# Substitutions in a minibinder against a PepSY domain-containing protein

The starting design was a 68-residue minibinder modelled with one strand paired along a strand of its target, a PepSY domain-containing protein from Methanosarcinales. All structures and effects described here were predicted by computation, and none was tested in the laboratory.

Target sequence: MIETKLKQQISPYPGMEYDNVTLSASRENDKLRIHAIAESSGSRYPDLYDFTYRDGALIQVGYLLEAIPESVRSEAIGVAMQNEGIANALSTDTNAYVVSSVKRILPETSEKFYSGKTLISVTWLDYSVSALIDMDTGEVVQVWNGQ

Starting design: MKRKKFELLGYEFDAEIYDDYALIKVNDKDDIVSPSNNPLENGYLWPAYRKDEDDPIQVFANKEVLEE

Modelled complex:
């Protein structure tokens, strides 16, 4: 049960699998603290995950996720820019804008939408627009416009 | 503004917490700035940078860790 829940929340960027995941646990009063170190060949440093387990509930306390490789980020940006909503928000003069972030969106960390898999978010803050991408299908599954 | 020190992910963090964002520093590195946040309703998500890398890393801290 706990291991299944942990695997749902420990997720590399799409198209990659962790080579090794090391778990350690310690007791802190009435809860169990679980730390995961997840290594992959696609990253110089491991991804780090921190959880607490108390009364049957596994709560993610935090994470530190390494940068998505440039090739994957470029692919995600390309997918995003083909979407009409994104393209319209950025205008036809695309040479003048810069992507603000490309982020992993883990299944259990989004409270505004649910996905059973890790997605990639591409955001242009200057234009208040984001694309949420399913990299397995190459499709934008949601566009978020904050204006 | 509220200031809090906390341990997360095996690192010590020092946070200056405002109404809608936090400035968070890792104790052993001079590499974290969060100029704005996209808060998840259960916590804060912010970029951080390693000194010799251009691409940001994603850091998340649950709201309970950052608030009293």
């Amino acid at each position: 049960m706990i291991e299944t829940k942990l695997k749902q929340q420990i997720s590399p960027y799409p198209g990659m699998e962790y080579d090794n995941v090391t778990l350690s646990a310690s007791r802190e009063n009435d809860k169990l603290r679980i730390h995961a170190i997840a290594e992959s060949s696609g990253s110089r440093y491991p991804d780090l995950y921190d959880f607490t387990y108390r009364d049957g509930a596994l709560i993610q306390v935090g994470y530190l996720l390494e940068a998505i490789p440039e090739s994957v980020r470029s692919e995600a940006i390309g997918v995003a820019m083909q979407n009409e909503g994104i393209a319209n928000a950025l205008s036809t003069d695309t040479n003048a804008y810069v992507v603000s972030s490309v982020k992993r969106i883990l299944p259990e960390t989004s409270e505004k939408f649910y996905s059973g898999k890790t997605l990639i978010s591409v955001t242009w803050l200057d234009y208040s627009v984001s694309a949420l991408i399913d990299m397995d299908t190459g499709e934008v599954v949601q566009v978020w416009n904050g204006q | 503004m509220k200031r809090k020190k906390f341990e997360l992910l095996g690192y010590e963090f020092d946070a200056e917490i405002y109404d809608d964002y936090a400035l968070i520093k890792v104790n052993d590195k001079d590499d974290i700035v969060s100029p704005s946040n996209n808060p998840l309703e259960n916590g804060y998500l912010w970029p951080a940078y390693r000194k010799d890398e251009d691409d940001p890393i994603q850091v998340f801290a649950n709201k309970e860790v950052l608030e009293e």

Binder Gln58, Phe60 and Asn62 formed backbone hydrogen bonds with target Leu65, Tyr63 and Val61, respectively. Alongside, binder Leu8, Leu9 and Tyr11 covered the target sheet around Leu48, Asp50 and Leu64. Binder Arg50, Glu53 and Asp55 made salt bridges with target Glu66, Arg44 and Arg73, respectively. This design was the first lead, and each mutant was built from and compared with the current lead.

(1) Changing isoleucine 57 to tryptophan and alanine 61 to leucine was predicted to weaken binding greatly. In the binder's pairing strand, Ile57 had rested on target Leu64 and Glu66, while Ala61 had grazed target Val61 and Gly62. The mutant could not be placed reliably; the added bulk may have obstructed strand pairing.

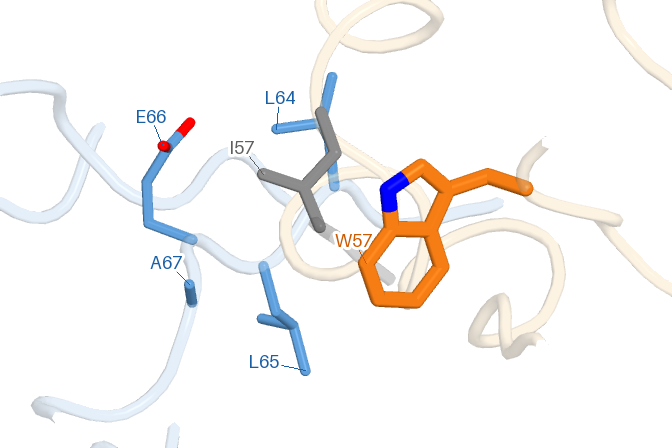
Isoleucine 57 to tryptophan, overlaid on the lead's pose near target Leu64 and Glu66, with the old side chain gray, the new one orange and target residues blue. Here and below, any dashes link polar atoms that lie close in one sampled model; the text goes by what most predictions agree on, which may be fewer bonds.

(2) Glutamate 53 to glycine with proline 56 to isoleucine was computed to be unfavorable. This binder loop lost its salt bridge to target Arg44, and the pose shifted. Ile56 reached target Ser100 and Leu125, whereas proline had only brushed target Ala67, but this apparently did not offset the lost bridge or a looser loop.

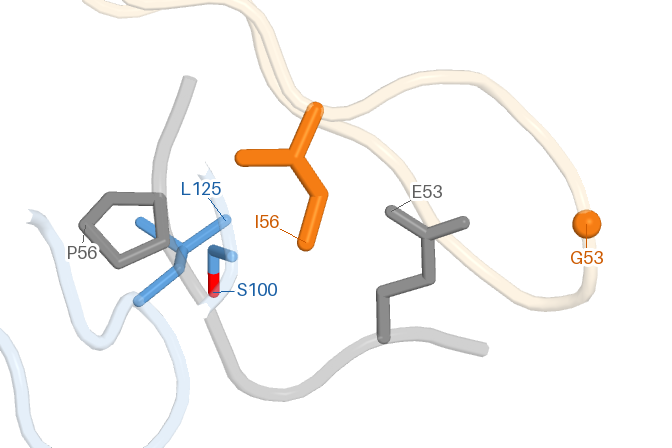
Proline 56 to isoleucine and glutamate 53 to glycine, with the old binder overlaid on the new pose near target Ser100 and Leu125.

(3) Tyrosine 11 to valine left predicted binding essentially unchanged and was not kept. Both side chains reached target Leu64 from the binder's second strand, suggesting that the aromatic ring was dispensable.

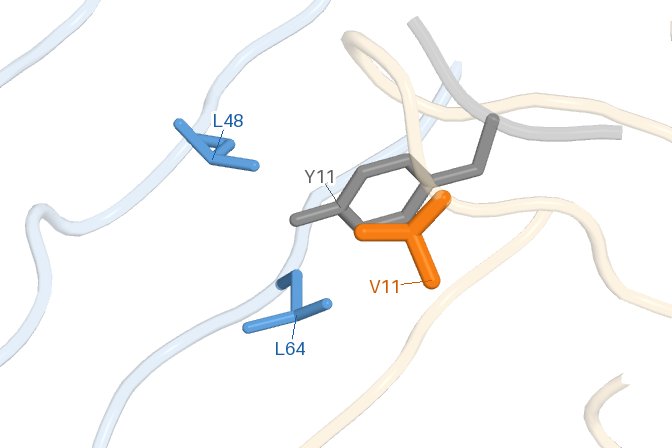
Tyrosine 11 to valine beside target Leu48 and Leu64.

(4) The mutant combining aspartate 55 to tyrosine and proline 56 to tryptophan was predicted to weaken binding. It removed the loop charge that had paired with target Arg73 and introduced adjacent bulky rings. No dependable pose emerged to distinguish these effects.

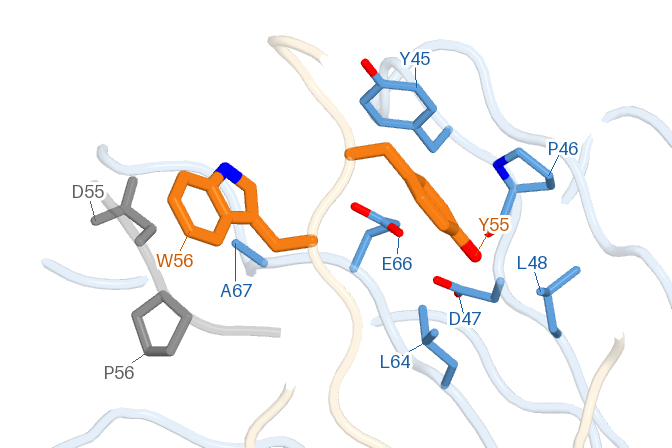
Proline 56 to tryptophan and aspartate 55 to tyrosine, overlaid on the lead's pose near target Tyr45, Glu66 and Ala67.

(5) Arginine 50 to valine with glutamine 58 to tryptophan was computed to be strongly unfavorable. Binder Arg50 had lain against target Tyr45 while bridging to Glu66, and binder Gln58 had contacted target Leu65 and Lys103 and hydrogen-bonded to the Arg104 backbone. Valine has no charge and tryptophan no side-chain amide, but the mutant's placement was too uncertain to show which mattered.

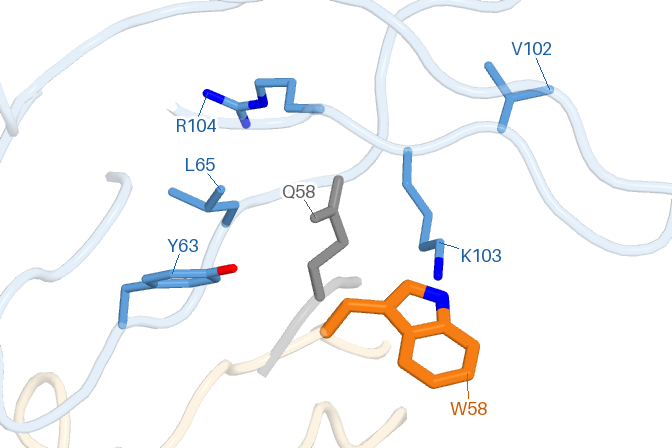
Glutamine 58 to tryptophan, overlaid on the lead's pose near target Leu65, Lys103 and Arg104.

(6) Glutamate 41 to valine was computed to be neutral and was set aside. This binder loop residue lost both a backbone hydrogen bond to target Glu111 and a repulsive approach to its like charge, changes that may have cancelled.

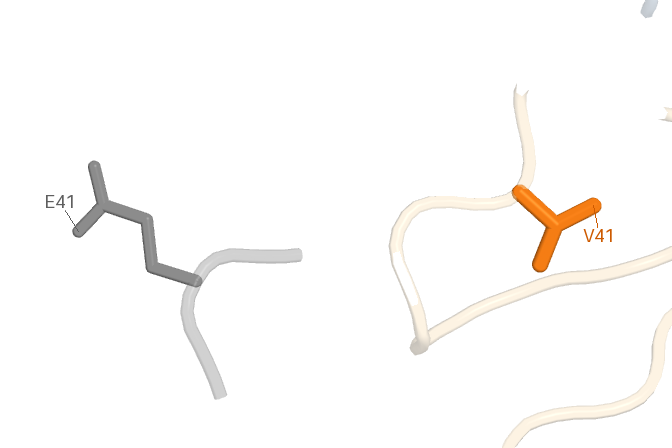
Glutamate 41 to valine, with the old binder overlaid on the new pose and no target residue near enough to draw.

(7) Changing asparagine 42 to arginine made little difference to predicted binding, so the lead stood. Asparagine had skimmed target Glu111, whereas arginine hydrogen-bonded to the backbone of target Glu108. Such a loop contact may gain little over bonding with water.

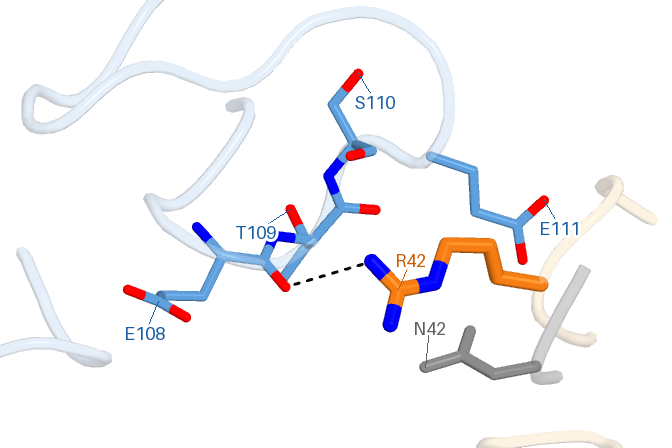
Asparagine 42 to arginine beside target Glu108 through Glu111.

(8) Valine 59 to leucine with asparagine 62 to serine was predicted to strengthen binding, and this mutant became the current lead. Binder Leu59 stayed on target Leu64, and Ser62 kept the backbone pairing with target Val61 while losing asparagine's bond to target Gln60. Binder Leu9 and Phe60 gained contacts with target Gly62 and Val61, respectively. The strand may have seated more closely, though neither substitution could be credited alone.

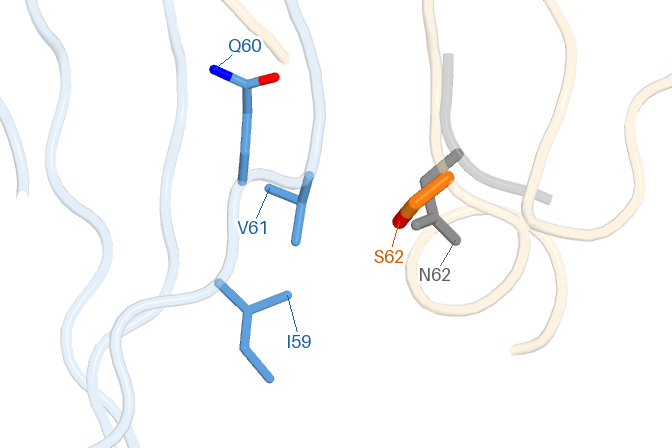
Asparagine 62 to serine beside target Ile59, Gln60 and Val61.

(9) Leucine 8 to asparagine with asparagine 42 to aspartate was computed to be unfavorable. From the binder's first strand, Leu8 had covered target Asp50, Val61 and Gly62; polar asparagine scarcely reached the surface and probably suited it less. Binder Leu9 lost its backbone bond to target Asp50, and Asp42 lacked the bond to target Glu108 that Asn42 made in this lead.

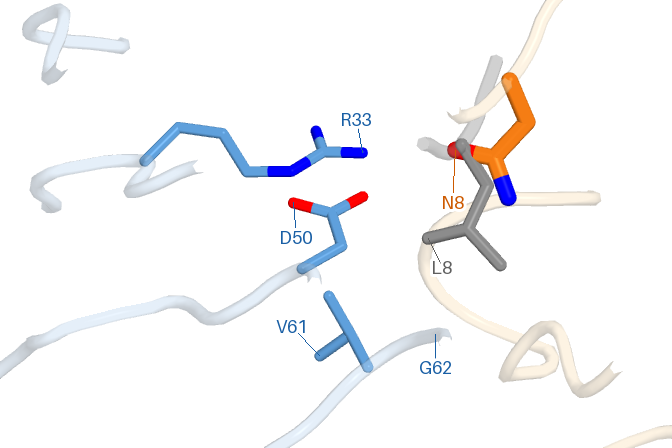
Leucine 8 to asparagine near target Arg33, Asp50, Val61 and Gly62.

(10) Together, leucine 9 to alanine and arginine 50 to lysine were predicted to strengthen binding, and both were carried forward. Binder Ala9 covered less surface than leucine but kept the contact with target Leu48 and the backbone bond to target Asp50. Binder Leu8, Tyr11 and Phe13 gained contacts with target Tyr63, Leu48 and Leu64, respectively, perhaps because a smaller loop residue let them settle. Lys50 retained the bridge to target Glu66 but left target Tyr45.

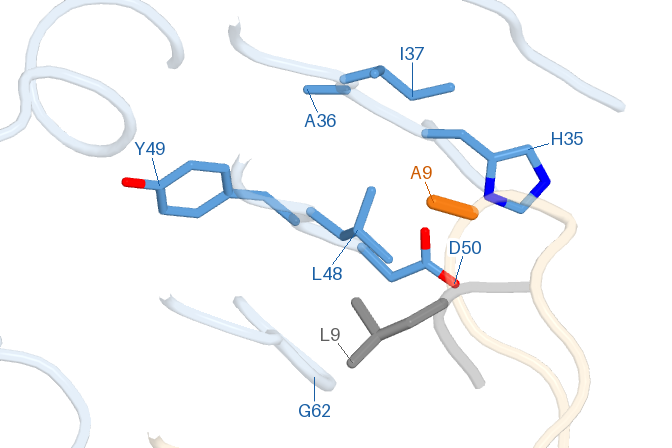
Leucine 9 to alanine near target Leu48, Tyr49 and Asp50.

(11) Aspartate 55 to glutamate with phenylalanine 60 to glutamate was predicted to weaken binding sharply. Binder Asp55 had paired with target Arg73, and Phe60 had lain across target Val61, Gly62, Tyr63 and Thr109. No trustworthy pose was obtained, but placing a charge on that largely nonpolar patch was a plausible cost.

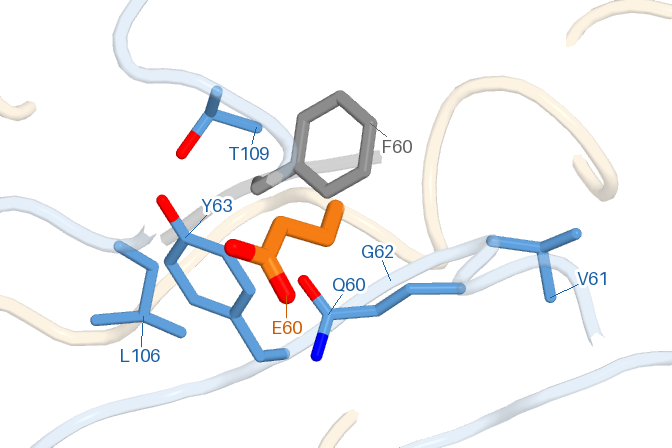
Phenylalanine 60 to glutamate, overlaid on the lead's pose near target Val61, Gly62 and Tyr63.

(12) Tyrosine 11 to tryptophan with glutamate 53 to methionine had no appreciable computed effect and was not retained. The larger ring extended from target Leu48 to Pro46 and Leu64 without evident benefit. At binder position 53, both residues merely grazed target Ala67.

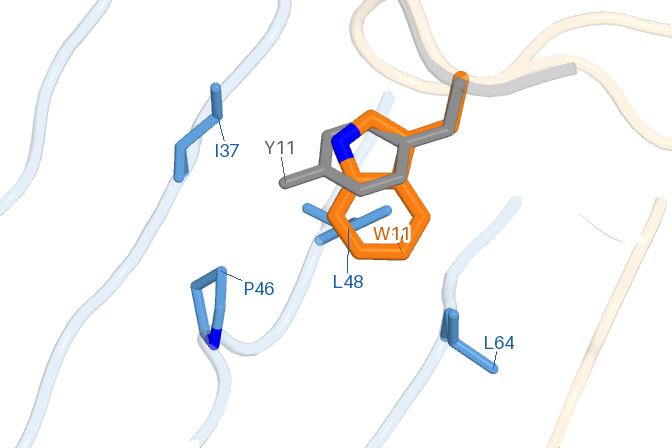
Tyrosine 11 to tryptophan near target Pro46, Leu48 and Leu64.

(13) Lysine 50 to arginine was computed to be favorable, making this mutant the current lead. Arginine kept the bridge to target Glu66 and regained target Tyr45, whose ring probably suited its flat guanidinium group. Binder Ile57 also reached target Ala67, and binder Glu64 bonded to target Thr52. This reversal pointed to Ala9 as the source of the gain in mutant 10.

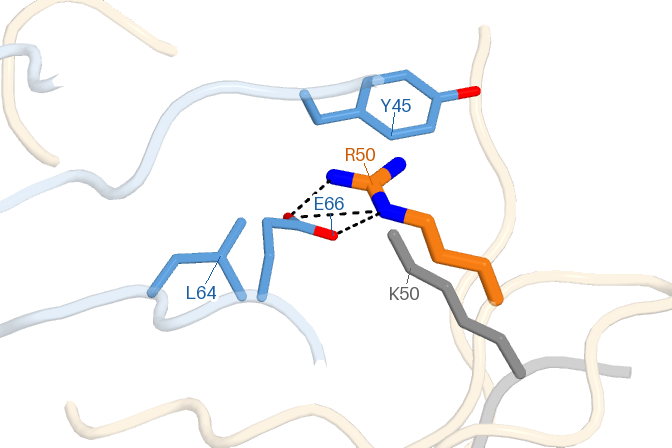
Lysine 50 to arginine beside target Tyr45, Leu64 and Glu66.

(14) Alanine 9 to aspartate with aspartate 55 to glutamate was computed to be highly unfavorable. Binder Asp9 lost the backbone bond to target Asp50 and sat against nonpolar target Ile37 and Leu48, probably a costly place for a charge. Glu55 preserved the bridge to target Arg73 but lost target Ala67, so it may also have contributed.

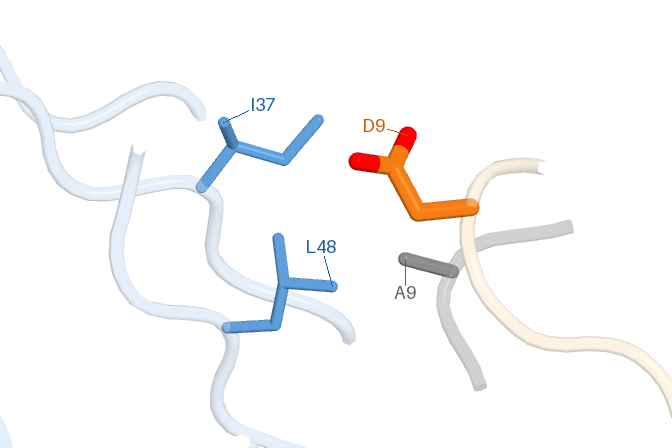
Alanine 9 to aspartate, with the old binder overlaid on the new pose near target Ile37 and Leu48.

(15) With glutamine 58 to glutamate and leucine 59 to isoleucine, predicted binding stayed about level, and neither was adopted. Binder Glu58 exchanged contacts with target Lys103 and Arg104 for packing and a hydrogen bond with target Tyr63. Its backbone still paired with target Leu65, and binder Ile59 still met target Leu64, which may explain the tolerance.

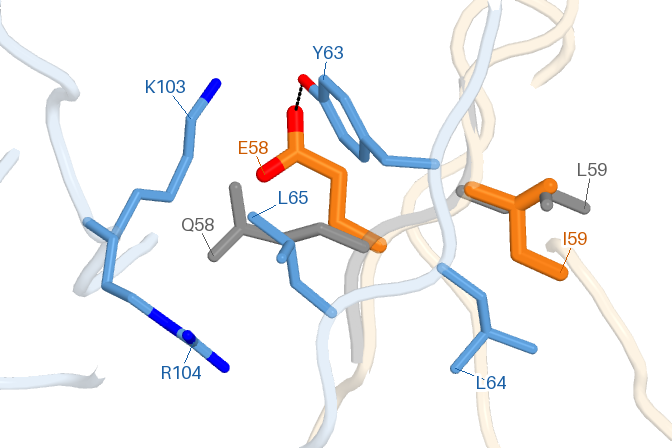
Glutamine 58 to glutamate and leucine 59 to isoleucine near target Tyr63, Leu64, Leu65, Lys103 and Arg104.

(16) Proline 56 to tyrosine with alanine 61 to tryptophan was predicted to weaken binding. Neither position made more than glancing contact before or after, so the local contacts did not explain the result. Elsewhere, binder Glu64 lost its bonds to target Arg33 and Thr52, suggesting an indirect cost of the bulk.

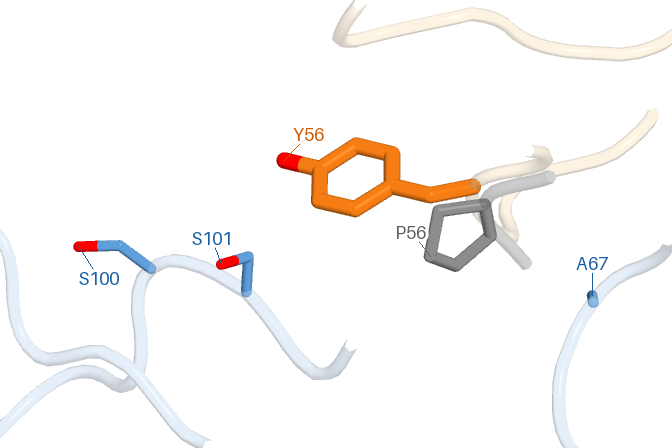
Proline 56 to tyrosine near target Ala67, Ser100 and Ser101.

(17) Changing arginine 50 to tyrosine and isoleucine 57 to leucine was predicted to weaken binding severely. Binder Tyr50 still touched target Tyr45 but could not form the salt bridge with target Glu66. Leu57 kept target Leu64 and Glu66 but lost Ala67. The missing charge was a likely cause, although it was not isolated.

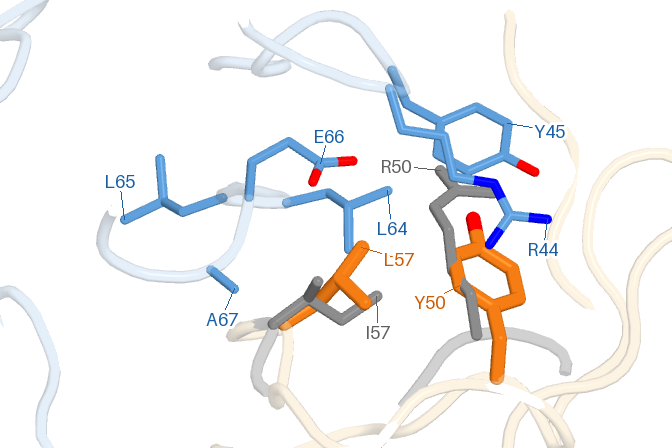
Isoleucine 57 to leucine and arginine 50 to tyrosine near target Tyr45, Leu64, Glu66 and Ala67.

(18) Aspartate 30 to isoleucine with glutamate 64 to asparagine was computed to be unfavorable. From the binder's helix, Glu64 had bridged to target Lys31 and Arg33 and hydrogen-bonded to Thr52; the shorter, neutral asparagine only brushed target Val61. Those losses probably outweighed any relief of repulsion from target Glu28. Binder position 30 lost just a marginal contact with target Tyr45.

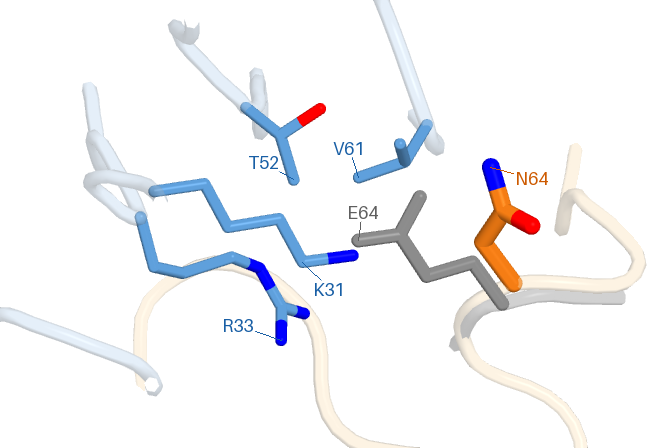
Glutamate 64 to asparagine near target Lys31, Arg33, Thr52 and Val61.

(19) Alanine 9 to phenylalanine with glutamate 64 to tryptophan was predicted to weaken binding greatly. Binder Phe9 spread across the target sheet, including His35, Leu48 and Tyr63, but lost the backbone bond to target Asp50. Trp64 traded glutamate's salt bridges for contact with target Ile59. The pose shifted and binder Leu8 and Tyr11 lost contacts, consistent with crowding at position 9.

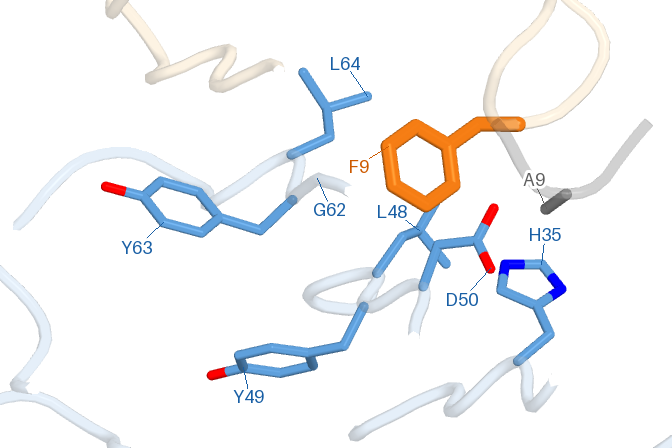
Alanine 9 to phenylalanine, with the old binder overlaid on the new pose near target His35, Leu48, Asp50 and Tyr63.

Mutant 13 was the best design overall, differing from the start by leucine 9 to alanine, valine 59 to leucine and asparagine 62 to serine. It was computed to be far more favorable than the start, and its interface was modelled with confidence.

Final design: MKRKKFELAGYEFDAEIYDDYALIKVNDKDDIVSPSNNPLENGYLWPAYRKDEDDPIQLFASKEVLEE

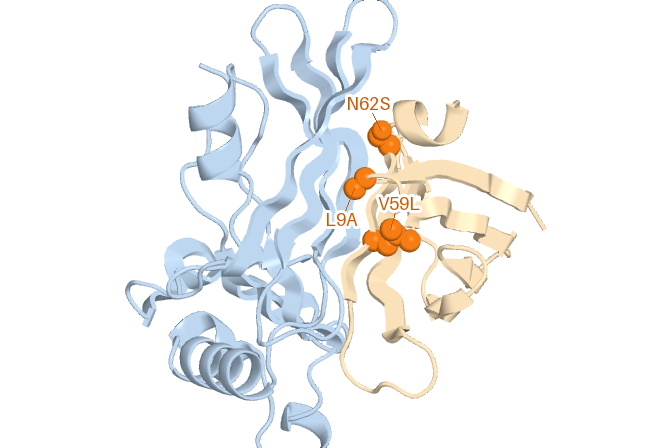
The final complex, with the target pale blue, the binder pale orange and side chains that differ from the start shown as orange spheres.

Overall, the predictions favored a binder strand paired with target Val61, Tyr63 and Leu65, carrying nonpolar Ile57 and Phe60, leucine or isoleucine at 59, glutamine or glutamate at 58, and small residues at 61 and 62. Beside it, they favored nonpolar Leu8 and a small, uncharged Ala9 that kept its backbone bond to target Asp50, while position 11 accepted several hydrophobic sizes. Around this core they favored complementary charges: binder Arg50 against target Glu66 and Tyr45, Asp55 against target Arg73, and Glu64 against target Lys31 and Arg33. They disfavored polar or acidic replacements at binder positions 8, 9 and 60, loss of those salt bridges, and large rings at 9, 55 through 58, 61 and 64, although these cautions rested on paired substitutions.